# Reshaping a minibinder along a thioesterase strand

The starting design was a 66-residue minibinder that laid its third strand alongside a strand of its target, a putative thioesterase.

Target sequence: MSDSSETSVEIPYDGSDDTFETVSENRVRLAETDLGGVVFYGEYVTYQDAAVAAYRRQLGYGGEYVREPDLTTRVVATELEYYASARFEDVLENEVRVSRIGRTSVTYDHRIRRKADGELLAEGTVTQVVVDAETAESAPVPAEMRQAIVDRQSS

Starting binder: EESRDVDLEVDGEPYRLRFRLDEAGRLVVRIDGRDPARAFAYFRRQAATDRRLREAFAFAEAHVRR

Predicted structure:
Amino acid sequence: MSDSSETSVEIPYDGSDDTFETVSENRVRLAETDLGGVVFYGEYVTYQDAAVAAYRRQLGYGGEYVREPDLTTRVVATELEYYASARFEDVLENEVRVSRIGRTSVTYDHRIRRKADGELLAEGTVTQVVVDAETAESAPVPAEMRQAIVDRQSS
Amino acid sequence: EESRDVDLEVDGEPYRLRFRLDEAGRLVVRIDGRDPARAFAYFRRQAATDRRLREAFAFAEAHVRR
Repeated sequence: MSDSSETSVEIPYDGSDDTFETVSENRVRLAETDLGGVVFYGEYVTYQDAAVAAYRRQLGYGGEYVREPDLTTRVVATELEYYASARFEDVLENEVRVSRIGRTSVTYDHRIRRKADGELLAEGTVTQVVVDAETAESAPVPAEMRQAIVDRQSS
Repeated sequence: EESRDVDLEVDGEPYRLRFRLDEAGRLVVRIDGRDPARAFAYFRRQAATDRRLREAFAFAEAHVRR
């Protein structure tokens, strides 16, 4: 089982109660909206980036490195599915979970929900790869980071 | 029903922007690349002069407001 099964060693953390958690909130600012007060859908990509960063900070991995000084991460792909628009002054809850830990990658699921009425506005994923900071080659997710994710999401 | 895919390089870094519709007709945006949020903003600005990006964003706009 070589490259095509590289994810077969993915560690599904104990996900029997695998639920999203709110990691941050943001209030929609006027600059994020068009003239009708509706958020430009591209801003959701920025919200997603910030939400994953918040999850990582709360996990204890908020900086550039997942292991100083030699292992960092880089985003390799993002995806967002759009259900409804946010408007100026909406307060958005950003819900995040890790749904997959591969050998060298972590996939975060993200949901954007309007706080006032609970409406799901968008959801998607971010995939990050652990890389050597000097060579940019992929490297394994550190065991301690993997364990921290498992511990956080099994409570 | 279909997608719009644009492959781009920005400062030597490859990106792929994909707009598609899911089974319910909702817009799905995928960005392959290193810095998706900054790249998306850059691509939107470049659509003013790049026909493929302009057509892709027009597709997205037509379906995000449905």

Backbone hydrogen bonds joined binder Leu27, Val29, Ile31 and Gly33 to target Tyr82, Leu80, Thr78 and Val76, respectively. Beside this seam, the binder's helices covered an aromatic patch formed by target Phe40 and Tyr41.

All structures and binding changes here were computed by a structure prediction model, not measured.

## The paired strands

Round 1 put threonine in place of binder Val29, which hydrogen-bonded to the backbone of target Leu80 and rested against target Tyr82. Predicted binding was essentially unchanged, and the starting design remained the current lead. Threonine, similar in shape to valine, kept both contacts and added a hydrogen bond to Tyr82, perhaps just repaying the cost of burying a hydroxyl.

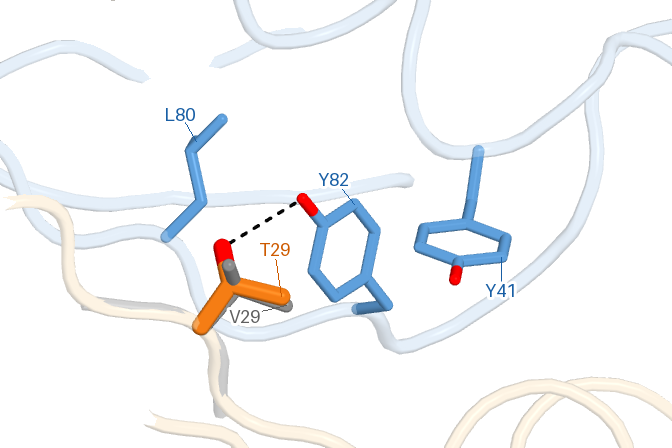
Threonine (orange) in place of binder Val29 (gray), with target Tyr41, Leu80 and Tyr82 in blue. Throughout, dashed lines are the polar contacts of just the one model drawn; only those that persist from model to model count as bonds in the text.

In round 2, tryptophan went in place of binder Leu27, which lay against target Tyr41 and Tyr82. The variant ranked far worse. The model could not place it reliably, so crowding by the large ring is only a guess.

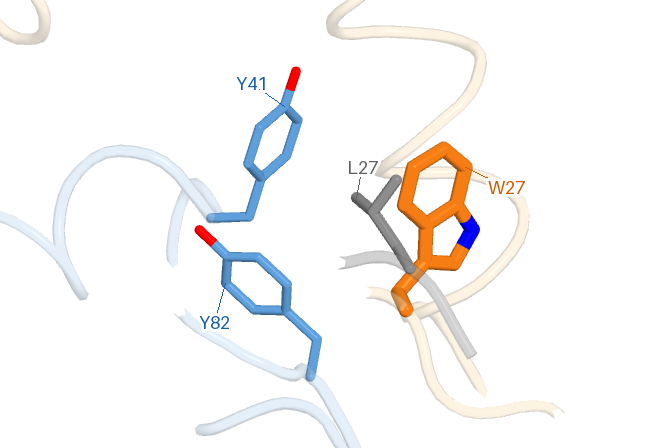
Tryptophan in place of binder Leu27, with target Tyr41 and Tyr82.

Binder Val28 touched target Glu79 and Glu81 until round 3 put phenylalanine in its place. Predicted binding weakened. The ring reached only Glu79, whose salt bridge switched from binder Arg20 to Arg30, suggesting that the extra bulk disturbed its charged neighbors.

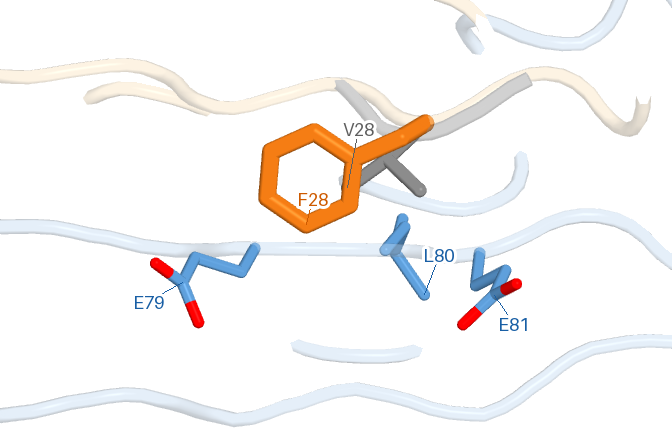
Phenylalanine in place of binder Val28, with target Glu79, Leu80 and Glu81.

Round 4 combined tryptophan in place of binder Val29, beside target Tyr82, with isoleucine in place of binder Arg44, which leaned on target Phe40. Predicted binding was much weaker. Isoleucine kept that contact and tryptophan added packing against target Val45 and Leu80, but binder Ile31 lost Val45. The ring may have crowded the seam, though neither substitution was tested alone.

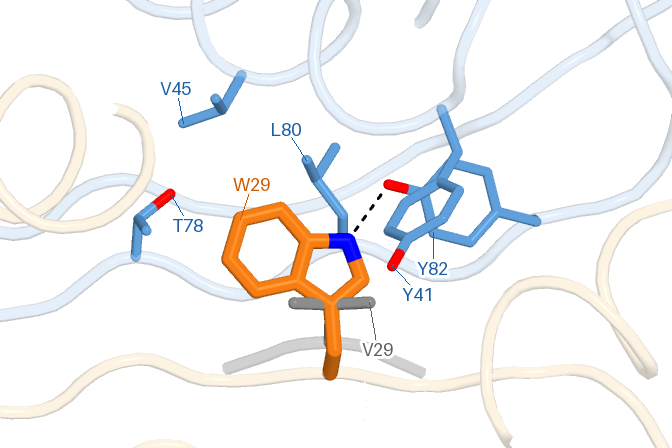
Tryptophan in place of binder Val29, with target Val45, Leu80 and Tyr82.

Round 5 brought isoleucine in place of binder Leu27, the neighbor of target Tyr41 and Tyr82, and tyrosine in place of binder Phe59, which had no consistent target contact. The pair ranked worse. Tyr59 found no steady partner either, while Ile27 kept its backbone bond but stopped packing against both target tyrosines. Branching close to the backbone may fit poorly there.

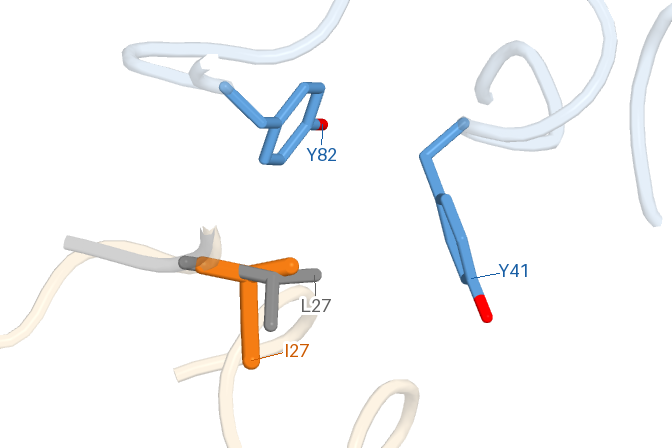
Isoleucine in place of binder Leu27, with target Tyr41 and Tyr82.

Glutamate in place of binder Val29 and proline in place of Gly33 made up round 6, altering the backbone partners of target Leu80 and Val76. This design ranked far worse and yielded no trustworthy bound arrangement. Either substitution could be responsible: burying a charge is costly, and proline restricts the backbone and cannot donate a hydrogen bond.

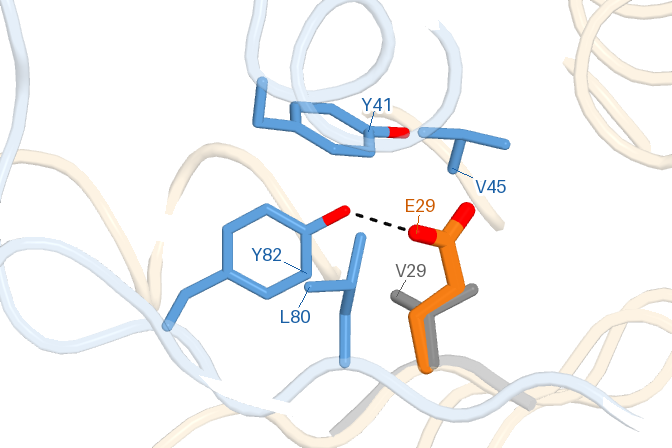
Glutamate in place of binder Val29, with target Tyr41, Val45, Leu80 and Tyr82.

## Around the target's tyrosines

Still working from the starting design, round 7 tried leucine in place of binder Val64, which touched target Tyr41. The ranking hardly moved. Leucine offered a similar hydrophobic contact, and binder Arg65 lost its salt bridge to target Asp34 at no apparent cost.

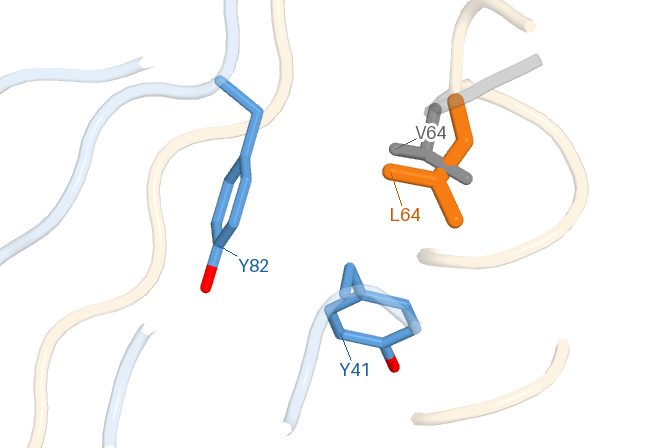
Leucine in place of binder Val64, with target Tyr41 and Tyr82.

Round 8 put threonine in place of binder Leu27, against target Tyr41 and Tyr82, and valine in place of binder Ile31, against target Val45. Predicted binding became far weaker. Both backbone bonds survived, but Thr27 packed only against target Tyr82, and Val31 met target Thr78 instead of Val45. Together, the shorter side chains probably left the target's helix poorly covered.

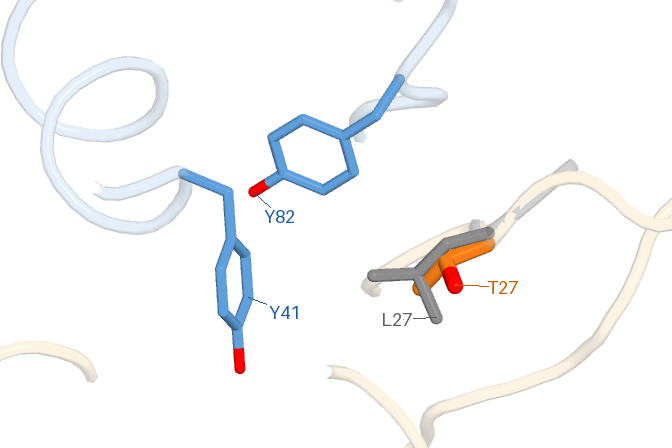
Threonine in place of binder Leu27, with target Tyr41 and Tyr82.

In round 9, lysine stood in place of binder Arg26, which lay along target Tyr82 and Tyr83. It ranked worse. Lysine kept the charge but touched only Tyr83, so arginine's broad, flat tip may have suited this surface better.

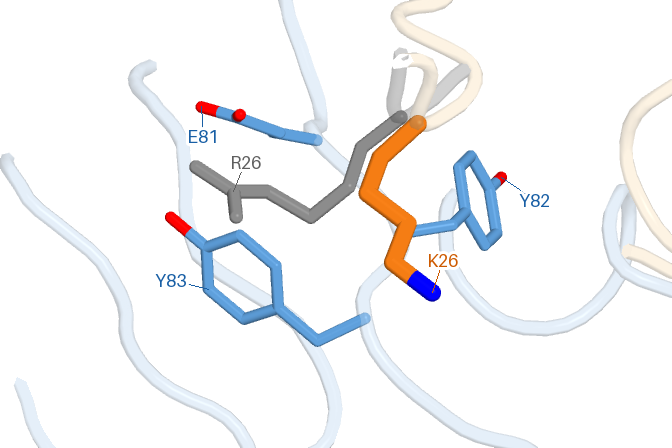
Lysine in place of binder Arg26, with target Glu81, Tyr82 and Tyr83.

## The middle of the seam

Round 10 paired histidine in place of binder Val29, next to target Tyr82, with valine in place of binder Arg30, which only grazed target Ala77, Thr78 and Glu79. The result ranked far worse. Val30 touched Glu79, while histidine contacted target Val45 and Leu80 and hydrogen-bonded to Tyr82. As with tryptophan, binder Ile31 lost Val45, again suggesting an intrusive ring, although the partner substitution may have contributed.

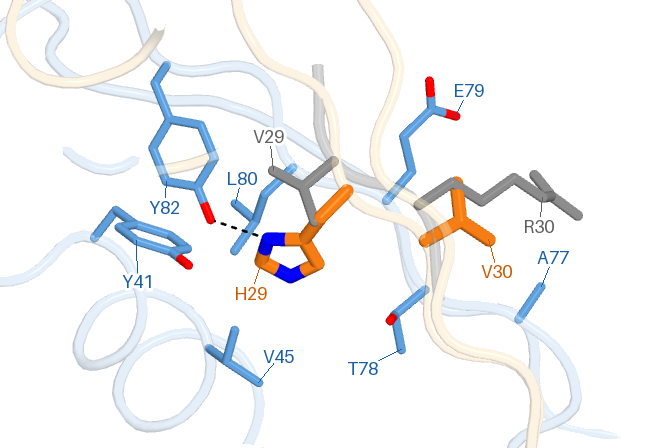
Histidine and valine in place of binder Val29 and Arg30, with target Val45, Glu79, Leu80 and Tyr82.

Round 11 changed that lightly engaged position alone, with asparagine in place of binder Arg30. Predicted binding stayed about level, leaving the starting design as the current lead. Asparagine hydrogen-bonded to target Glu79, possibly gaining little over the bonds both could make with water.

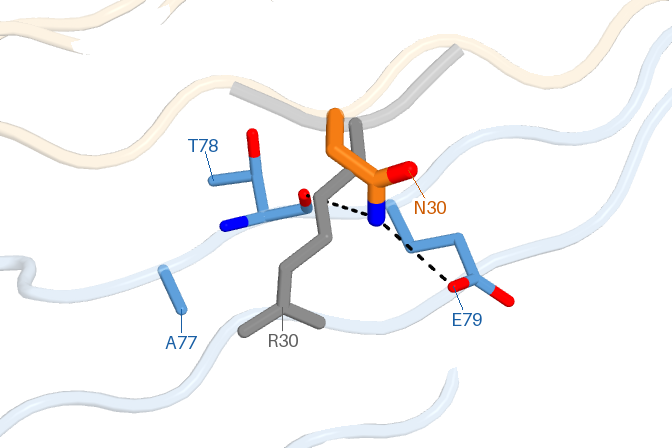
Asparagine in place of binder Arg30, with target Ala77, Thr78 and Glu79.

## The aromatic patch and the binder's tail

Round 12 introduced methionine in place of binder Phe40, which covered target Phe40, Tyr41 and Gly42, and proline in place of binder Arg65, the salt-bridge partner of target Asp34. Predicted binding was stronger, and this became the current lead.

Methionine retained target Phe40 and Gly42. Proline settled against target Tyr82, Tyr83 and Ala84, and both it and binder Arg66 made backbone hydrogen bonds to target Ser85. A stiffer, better-seated tail is a plausible explanation, but the two substitutions' effects cannot be separated.

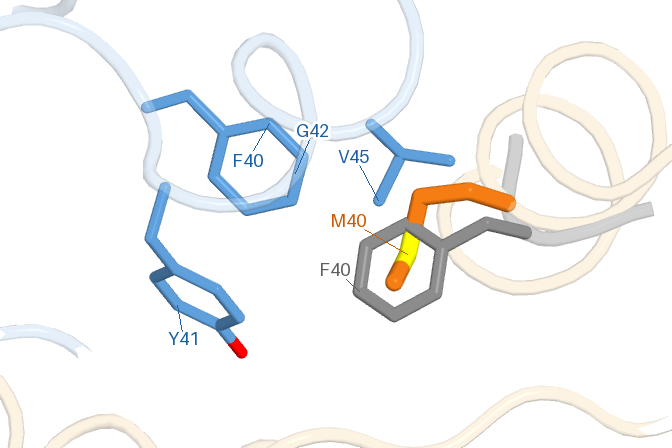
Methionine in place of binder Phe40, with target Phe40, Tyr41, Gly42 and Val45.

## The flanks and core of the seam

Round 13 added serine in place of binder Asp22, whose negative charge sat near that of target Glu81. The design ranked better and took over as the current lead. Serine hydrogen-bonded to Glu81, and binder Arg26 now packed there too. Exchanging repulsion for a neutral hydrogen bond likely explains the gain.

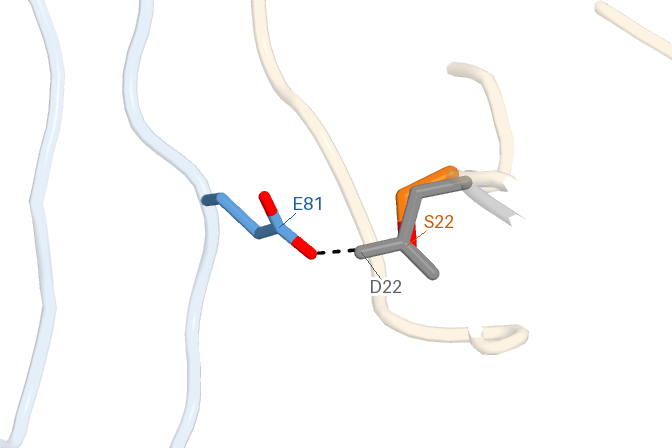
Serine in place of binder Asp22, with target Glu81.

In round 14, aspartate went in place of binder Arg34, which pressed against the likewise positive target Arg74, and methionine in place of binder Val64, on target Tyr41. The variant ranked about level with the current lead and was not kept. Aspartate formed a salt bridge with Arg74, and methionine additionally reached target Tyr82. Losses may have offset these gains: binder Ile31 left target Val45, and binder Arg66 lost its bond to target Ser85.

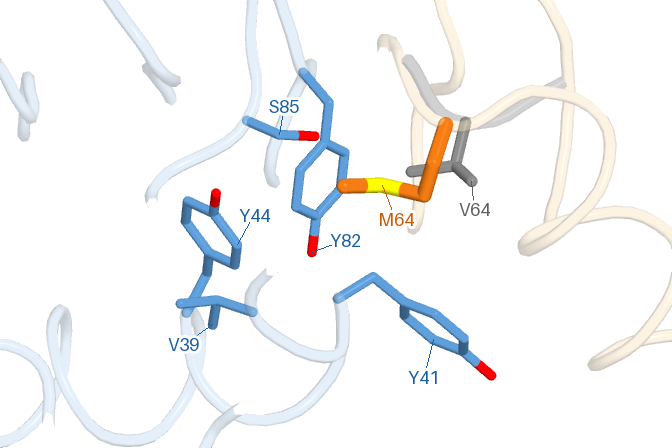
Methionine in place of binder Val64, with target Tyr41, Tyr82 and Ser85.

Round 15 tested arginine in place of binder Val28, over target Glu79 and Glu81, with isoleucine in place of binder Pro36, on target Val75 and Thr78. Predicted binding was weaker than for the current lead. Arginine formed a salt bridge with Glu81, and isoleucine lay along target Val75 through Thr78, with a backbone bond to Val75. However, binder Arg20 lost its bridge to Glu79, as in round 3. That loss, or giving up proline's rigidity, may have outweighed the new contacts.

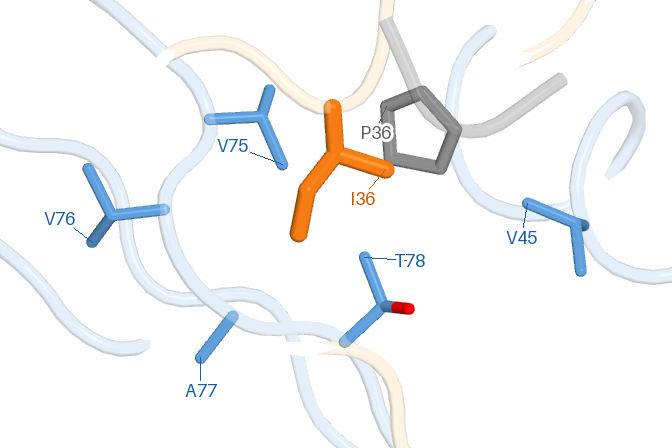
Isoleucine in place of binder Pro36, with target Val75, Val76, Ala77 and Thr78.

Round 16 put isoleucine in place of binder Val29, which in the current lead touched target Tyr41 and Tyr82 and paired with Leu80. It ranked better and was kept. Isoleucine had the same partners, while binder Met40 gained target Tyr41, binder Phe57 gained target Phe40, and some other contacts lapsed. The contacts do not settle the cause, but one extra carbon may have filled space without a ring's bulk.

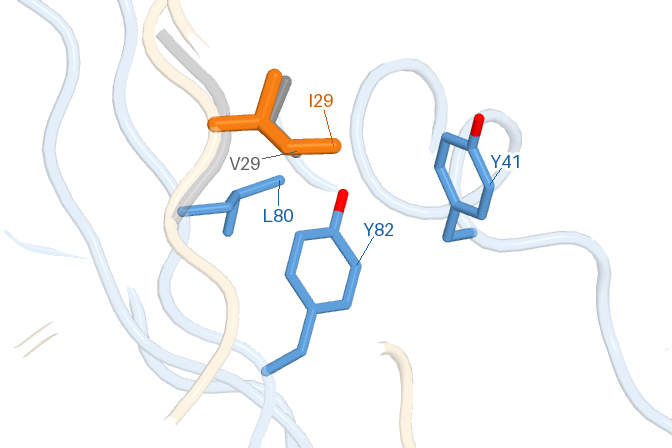
Isoleucine in place of binder Val29, with target Tyr41, Leu80 and Tyr82.

## The whole interface

The best design carried Ser22, Ile29, Met40 and Pro65. It ranked far better than the start, and its interface was predicted with confidence.

Final binder: EESRDVDLEVDGEPYRLRFRLSEAGRLVIRIDGRDPARAMAYFRRQAATDRRLREAFAFAEAHVPR

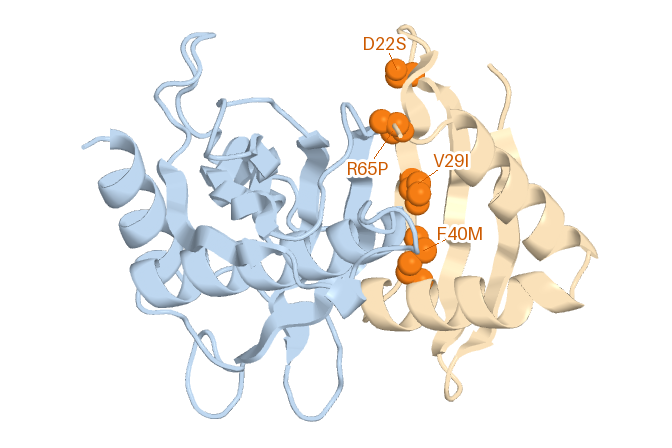
The final complex, with the target pale blue, the binder pale orange and the side chains that differ from the start as orange spheres.

The predictions favored a binder that paired with the target's strand through positions 27, 29, 31 and 33 and backed that seam with medium-sized aliphatic side chains. Leucine at 27 and isoleucine at 29 and 31 suited the surface formed by target Tyr82, Tyr41 and Val45. Around target Glu79 and Glu81, the preferred binder residues were arginine at 20 and 26, compact valine at 28 and neutral serine at 22. Methionine at 40, on the aromatic patch, and proline at 65, against target Tyr82 through Ala84, were favored as a pair.

The predictions argued against a negative charge at binder position 22, lysine at 26, tryptophan at 27 and bulky residues at 28. Less directly, through paired substitutions, they also disfavored threonine or isoleucine at 27 and rings or a negative charge at 29. An added hydrogen bond or salt bridge was no guarantee of stronger predicted binding.